Mutating a minibinder against a Vibrio vulnificus recombinase family protein

The site on this Vibrio vulnificus recombinase family protein mixes oily and charged surfaces. Its helices present hydrophobic side chains, while polar and charged residues lie among them and in the neighboring loops. A binder has to cover the first kind without stranding the second away from water or a partner. Every structure here is computed, and every effect is a prediction, not a measurement.

Target sequence: MKLGLIADDRDRDIQMRALCPVCDEVVVGDMTLLLSRLSPSDVVLVWRIDKLGRSLDELSKRIKDVHSAGAEVRFLHEHVSSRDLEVSQLIEVMRKLEV

Starting binder, a helical design of 89 residues: SEKEKYVDKAAKILEKMIAKAEESEEEEEKAEKLLMLALARLEIIEEKLGPGKSWQDKFVEKAKELARKYPFLSPIVEEFLERRERRRQ

This is the structural model for those sequences.
């Protein structure tokens, strides 16, 4: 199943237009609800990487939570997956720079 | 410093991805978007921690080196530099 996660911010309409046509369900702003609906091999679709987390700590945690559920995140704008090794490594390195 | 080591790691990861850009238009777009991500996070870091840290300047120099080696990245890096100069004024 493809589940869209939409950040409830000023870009809500753009995210809806990008995600609604390609997702089975969409969730606005409620990561806990999203996680409760995940099954192994599900895909979480997010418009841009910065829409999954407002900080790199939040981003890293949310990716880990999705992976723990057996799923992955795909980012439409960047055309990458959370399971892409270079993406995960870059996120972690940049997180260390923020500390 | 430890931060400078992480700058080196980030630059290596980015260059590895950018080298794949020769393989397809999809890999080129991926490399561009991830460079944009890294530079956007550096902007946030500079706002949070303040300008003038040597590791921040090192990161910027690495980005310039990538743009010189891979000209298709020049518009991304030039736009970032323009924004950075405006913030410092």
């Amino acid at each position: 199943m493809k589940l869209g996660l939409i950040a409830d911010d000023r870009d809500r309409d753009i995210q809806m237009r990008a995600l609604c046509p390609v997702c089975d369900e969409v969730v606005v702003g409620d990561m806990t609800l999203l996680l409760s609906r995940l099954s192994p091999s599900d895909v979480v679709l997010v418009w841009r990487i910065d829409k999954l987390g407002r900080s790199l700590d939040e981003l890293s945690k949310r990716i880990k939570d999705v992976h723990s559920a057996g799923a992955e995140v795909r980012f439409l704008h960047e055309h990458v997956s959370s399971r892409d090794l270079e993406v995960s490594q870059l996120i972690e390195v940049m997180r260390k720079l923020e500390v | 410093s430890e931060k400078e080591k992480y700058v080196d790691k980030a630059a290596k990861i980015l260059e590895k991805m950018i080298a794949k850009a020769e393989e397809s238009e999809e890999e080129e777009e991926k490399a561009e978007k991830l460079l944009m991500l890294a530079l956007a996070r550096l902007e946030i870091i500079e706002e949070k921690l303040g300008p003038g840290k040597s590791w921040q300047d090192k990161f910027v120099e690495k980005a310039k080196e990538l743009a010189r080696k891979y000209p298709f990245l020049s518009p991304i890096v030039e736009e970032f530099l323009e924004r950075r100069e405006r913030r410092r004024q």

At the start, binder helix 1 lies along the target from E86 to L97, helix 2 reaches from the target's H77 and H79 across to E98, and helix 3 contacts the target's M94 and L97. Each variant is built on the best design so far, the parent, and compared with it. Mutated positions always belong to the binder.

When introduced into this binder, L to M at position 42 has no predicted effect on binding. Both side chains only graze the target's M94 from helix 2, so the swap probably matters little. Binder F59 loses contact with the target's L97 at no evident cost. The parent stays.

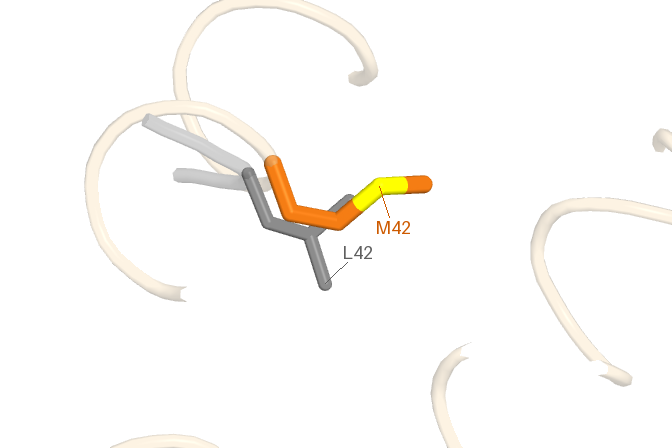
L to M at position 42, with the old side chain gray and the new one orange; target residues, blue in these close-ups, are too distant to be drawn here. Here and below, any dashes link polar atoms that lie close in one sampled model; only those that persist from model to model count as bonds in the text.

The next variant combines V to M at position 7, I to W at position 45 and W to F at position 55. In a word, the prediction is worse, and by a wide margin. In the parent, these residues converge on the target's L97 from three helices, and I45 also meets E98. The variant cannot be placed reliably on the target. Resizing all three may spoil their shared fit, but no single mutation can be blamed, and none is kept.

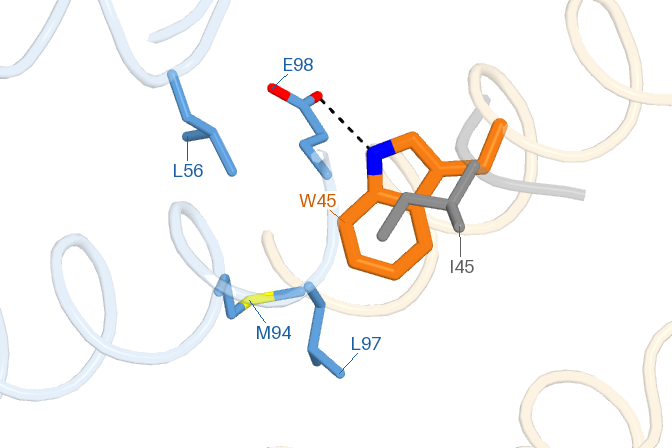
I to W at position 45, with target L56, M94, L97 and E98.

With K to H at position 33, the binder's modelled hold on the target is essentially unchanged. The helix 2 lysine hydrogen-bonds to the target's H77 and rests against H77 and E78. Histidine keeps that packing and bonds to the H77 backbone, apparently an adequate substitute, although binder E29 stops packing against the target's H79. Lysine stays.

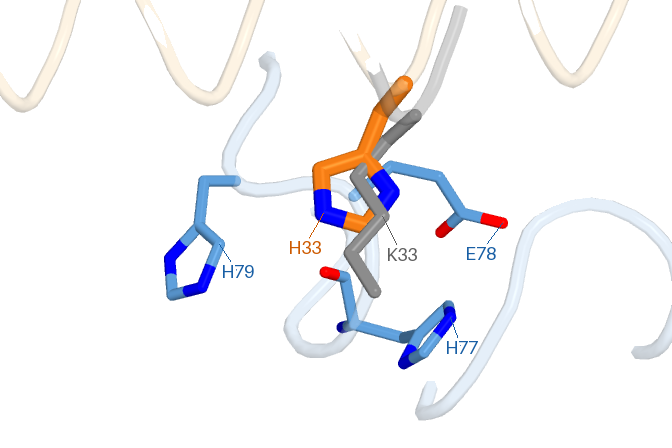
K to H at position 33, with target H77, E78 and H79.

The variant with K to L at position 33 looks like a far worse binder than the parent in the prediction. Leucine still lies against the target's H77 and E78 but cannot hydrogen-bond. Binder E29 again loses its packing, which was harmless with histidine, so the likelier explanation is that this polar loop needs a polar partner in this pose. Leucine is dropped.

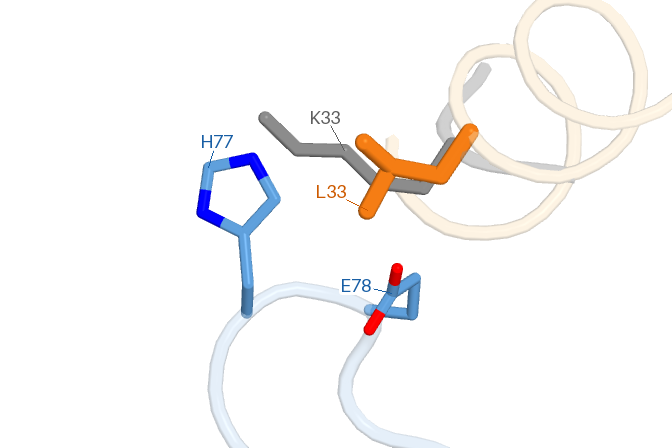
K to L at position 33, with target H77 and E78.

Introducing E to K at position 29 leaves predicted binding about the same. This helix 2 residue gives up its hydrogen bond to the target's H79 but still leans on it, and binder L37 loses the target's I49. Neither the bond nor the sign of the charge seems to count for much. The parent stays.

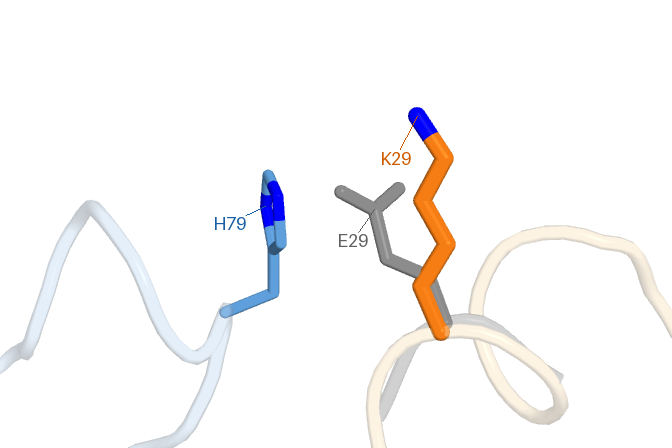
E to K at position 29, with target H79.

Summed up, R to L at position 41 is predicted to be far better. The arginine, in the middle of helix 2, touches the target's L56 and forms a salt bridge with E98. Leucine gives up the bridge and settles among the target's L56, L90, I91 and M94. The pose shifts with it: binder L34 gains the target's E86, K33 gains H79, and I13 trades E86 and L90 for V93. Burying a nonpolar side chain in this oily patch probably outweighs the salt bridge, since it avoids the cost of pulling a charge out of water. This variant becomes the parent.

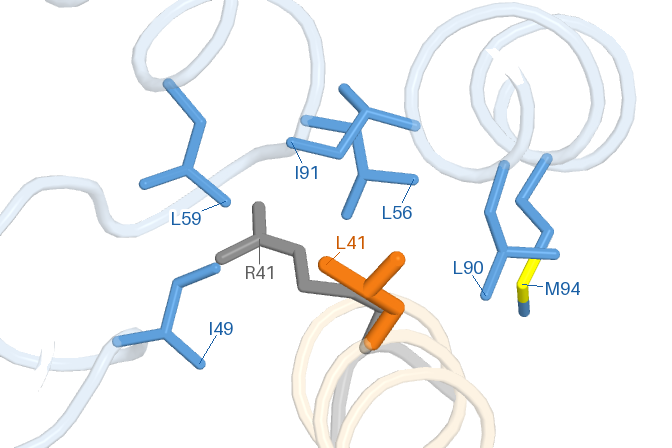
R to L at position 41, with the old binder laid onto the new pose and target I49, L56, L59, L90, I91 and M94.

With K to L at position 3, L to Y at position 14 and W to V at position 55, the computed hold on the target is much weaker. In helix 1, K3 hydrogen-bonds to the backbone of the target's L97 and V99, whereas leucine only rests on V99. L14 brushes the target's L90, and tyrosine finds no lasting contact. In helix 3, valine scarcely reaches the target's L97, which tryptophan covered. Lost backbone bonds and lost cover are both plausible causes, and a new salt bridge from binder E43 to the target's R48 does not make up the loss. All three mutations are discarded.

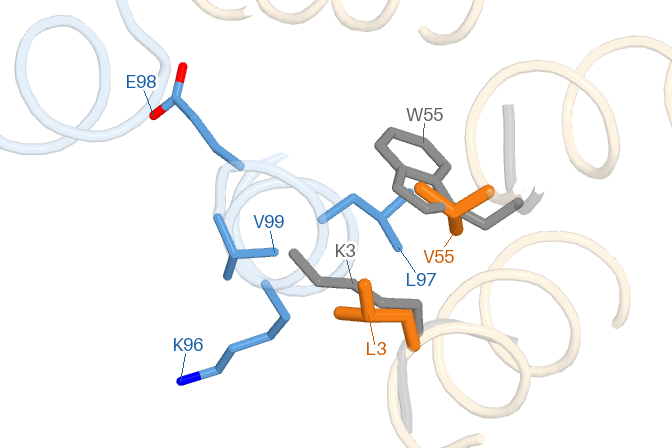
K to L at position 3 and W to V at position 55, with target K96, L97, E98 and V99.

The variant with I to T at position 44 looks, by prediction, like a much poorer binder than the parent. From helix 2, isoleucine spans the target's I49, D50, S55 and L56. Threonine reaches only S55 and L56, and binder M36 also loses the target's E78. Threonine shares isoleucine's branched shape but is shorter and polar, which suggests that this spot needs nonpolar bulk. Isoleucine stays.

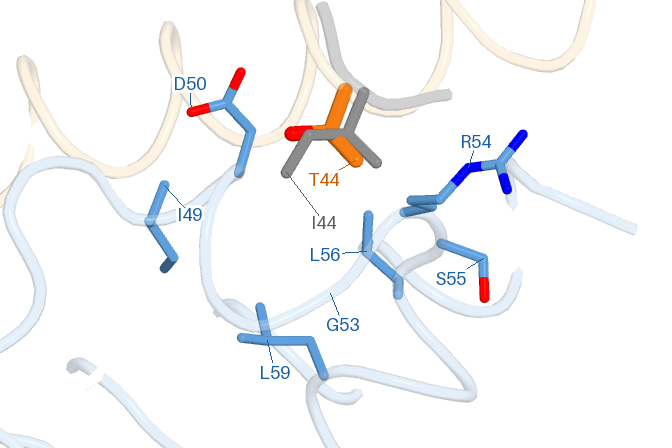
I to T at position 44, with target I49, D50, S55, L56 and their neighbors.

Introduced together, K to R at position 33, L to A at position 37 and A to R at position 40 improve predicted binding. All lie in helix 2. Position 33 rests on the target's H79 as before. Position 37 gives up the target's V87 and L90, while binder L34 picks up V87 and I13 regains L90. At position 40, alanine hardly reaches the target, but arginine lies along R48, I49 and D50 and forms a salt bridge with E78, despite the like charge of R48 nearby. The added reach is a plausible benefit, and the smaller residue at 37 may make room, but this variant cannot apportion credit. It becomes the parent.

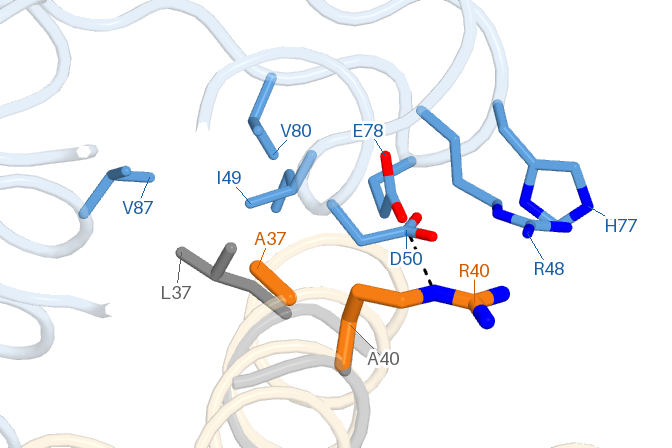
A to R at position 40 and L to A at position 37, with target R48, I49, D50, H77, E78, V80 and V87.

For K to E at position 9, L to M at position 41 and E to K at position 82, the one-word prediction is neutral. Methionine touches the same oily target residues as leucine. The charge reversals probably fall too far out to matter: position 9 in helix 1 only skims the target's V93, and position 82 in helix 4 has no consistent contact. Binder Y6 loses the target's V93, and the parent stays.

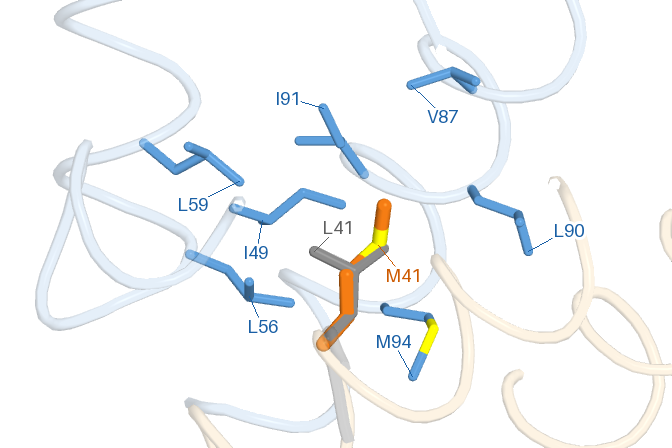
L to M at position 41, with target L56, L90, I91, M94 and their neighbors.

With L to M at positions 41 and 42 and E to G at position 65, the expected hold on the target is about the same. M41 keeps the hydrophobic contacts, and M42 again only grazes the target's M94. Position 65 in helix 3 stays off the interface, where glycine's tendency to loosen helices has no visible cost. None is carried forward.

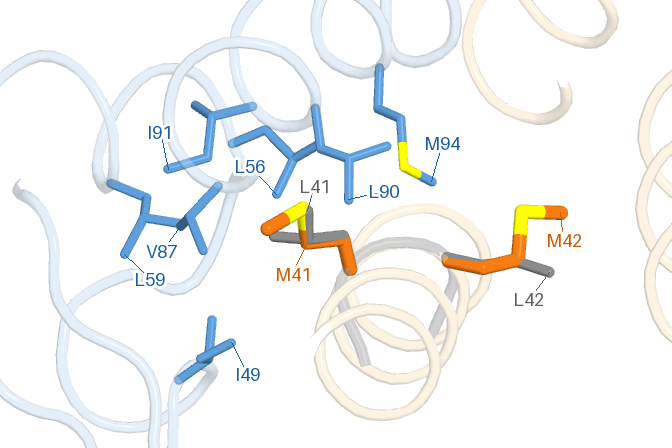
L to M at positions 41 and 42, with target L56, L90, I91, M94 and their neighbors.

The variant with only L to M at position 41 is predicted to bind neither better nor worse than the parent. Both residues contact the target's L56, L90, I91 and M94, so this patch seems to ask for a nonpolar side chain of about this size, branched or not. Leucine stays.

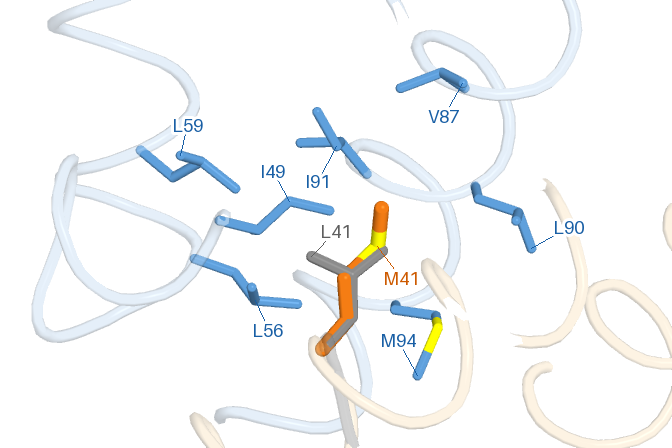
L to M at position 41, with target I49, L56, L59, V87, L90, I91 and M94.

Introducing M to E at position 17, M to K at position 36 and I to V at position 45 has no appreciable effect on predicted binding. In helix 1, E17 replaces packing on the target's E86 with a like charge beside it. In helix 2, K36 keeps the target's E78 but loses H77, and V45 keeps L56 and E98 but loses M94. Slightly fuller contact from binder A37 and R40 may offset this, or the losses may simply be minor. The parent stays.

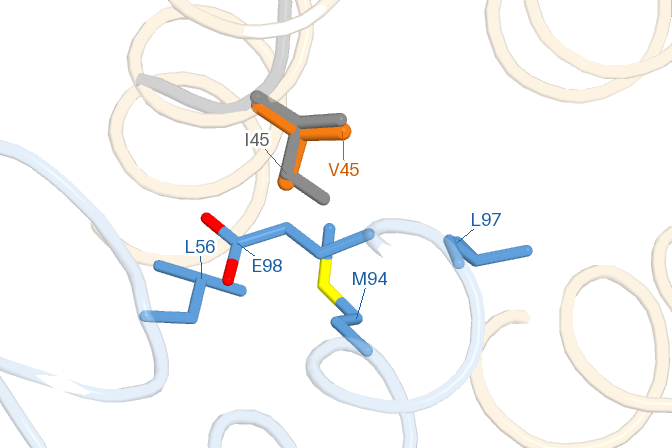
I to V at position 45, with target L56, M94, L97 and E98.

Taken alone, I to V at position 45 is, in a word, neutral in the prediction. Valine again falls short of the target's M94, and binder R40 gains packing on E78. Binder L41 and F59 also cover M94 in the parent, which may be why the shorter, still nonpolar residue suffices. It is not adopted.

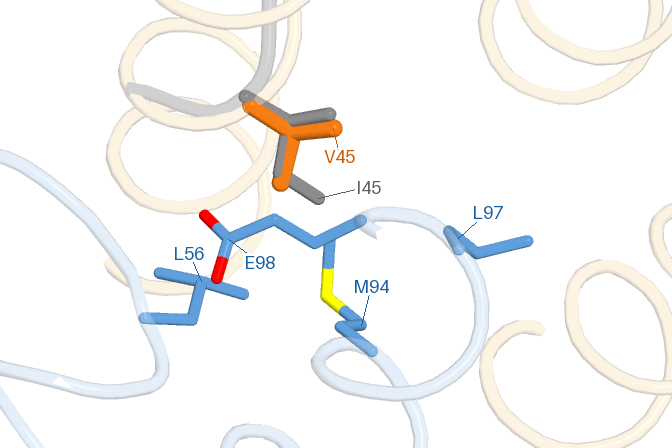
The lone I to V mutation at position 45, with target L56, M94, L97 and E98.

With L to E at position 34, A to S at position 37 and R to Y at position 40, all in helix 2, the modelled hold is far weaker. L34 lies against the target's E86, V87 and L90, whereas glutamate loses the two nonpolar partners and brings a negative charge near D84 and E86. Serine makes only glancing contacts, as alanine does. Tyrosine hydrogen-bonds to the target's H77 but gives up the E78 salt bridge, and binder I44 loses the target's I49. Repulsion and lost packing are likely contributors, though the mutations are not separated. The variant is discarded.

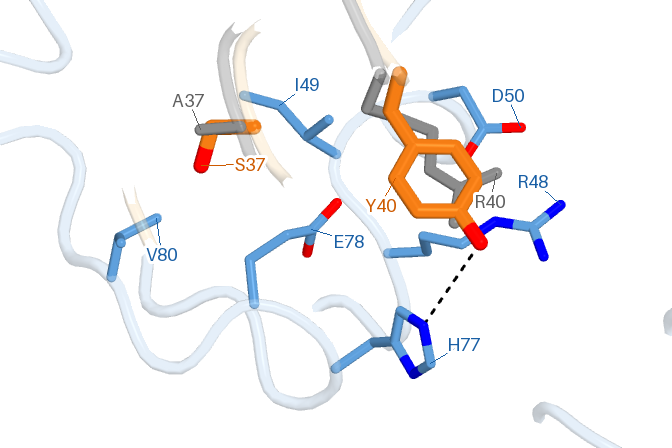
R to Y at position 40 and A to S at position 37, with target R48, I49, D50, H77, E78 and V80.

The variant with M to E at position 17, L to M at position 41 and I to V at position 45 looks level with the parent in predicted binding. M41 keeps its patch, and V45 exchanges the target's M94 for L97. E17 again sits near the target's E86 without evident harm, perhaps because water screens the charges at this edge. The parent stays.

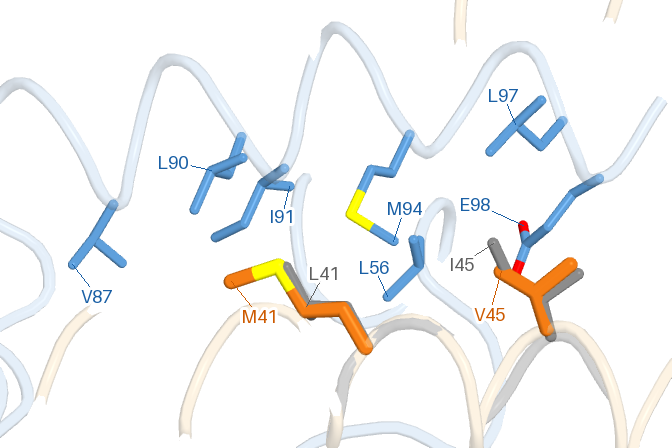
L to M at position 41 and I to V at position 45, with target L56, V87, L90, I91, M94, L97 and E98.

When introduced into this binder, V to W at position 7 impairs predicted binding. Valine sits against the target's L97 from helix 1, but the much larger tryptophan hardly touches it. Binder K3 loses its hydrogen bond to the target's L97 backbone, although K3 and K9 gain packing on the target's V99 and V93, respectively. The ring probably does not fit and disturbs this end of the helix. Valine stays.

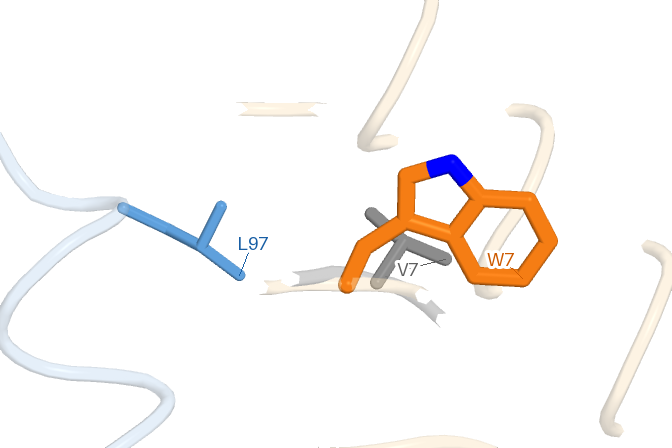
V to W at position 7, with target L97.

In short, A to P at position 37, L to H at position 42 and F to Y at position 59 are together predicted to be far worse. In the parent, A37 and L42 touch the target only lightly, and F59 in helix 3 rests on the target's M94. The variant yields no trustworthy complex, so there are no new contacts to read. Proline may break helix 2, and the other mutations add polar groups near M94, but the cause is unresolved. None is kept.

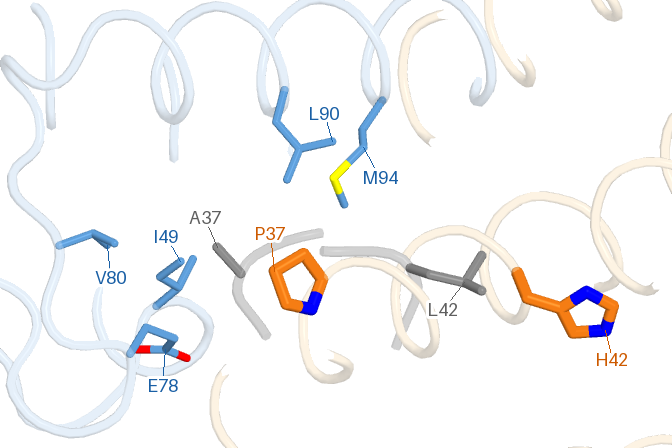
A to P at position 37 and L to H at position 42, with target I49, E78, V80, L90 and M94.

With R to K at position 33, the predicted hold on the target is unchanged. Either residue rests on the target's H79. This reversal suggests that the earlier gain from three mutations came from position 37, position 40 or both. The parent stays.

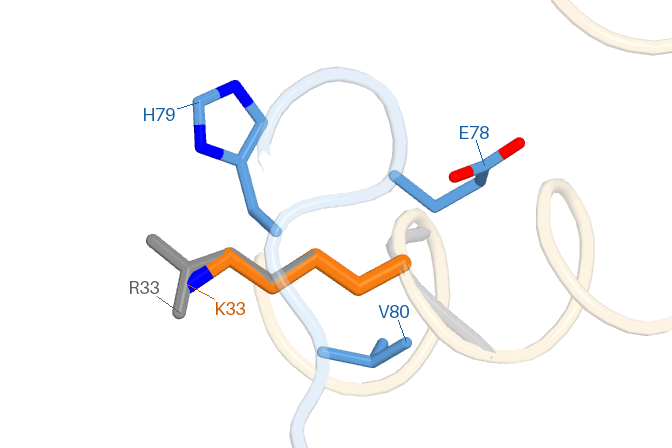
R to K at position 33, with target E78, H79 and V80.

The best design carries K to R at position 33, L to A at position 37, A to R at position 40 and R to L at position 41. It is predicted to bind far better than the starting binder, with a confidently modelled interface.

Final binder: SEKEKYVDKAAKILEKMIAKAEESEEEEEKAERLLMAALRLLEIIEEKLGPGKSWQDKFVEKAKELARKYPFLSPIVEEFLERRERRRQ

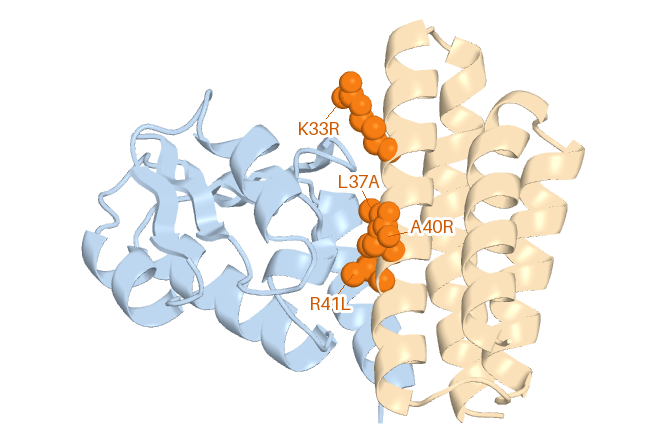
The final complex, with the target pale blue, the binder pale orange and the side chains that differ from the start as orange spheres.

The predictions favor a binder whose helix 2 lays nonpolar side chains on the target's hydrophobic surface. Position 41 does well with leucine or methionine against the target's L56, L90, I91 and M94, and position 44 with isoleucine reaching the target's I49 and L56. Position 45 accepts isoleucine or valine. Beside the target's polar loops, the favored pairing is alanine at 37 with arginine at 40, which bridges to E78. Position 33 takes lysine or arginine, and in the starting pose it accepts histidine but not leucine. Around the target's L97, the predictions favor a compact residue at 7. Binder K3, L34, W55 and F59 also look worth keeping, though they were changed only in combinations.

The predictions disfavor arginine at 41, a short polar residue at 44 and a bulky ring at 7. Less certainly, they argue against an acid at 34, facing the target's D84 and E86, and against proline within helix 2.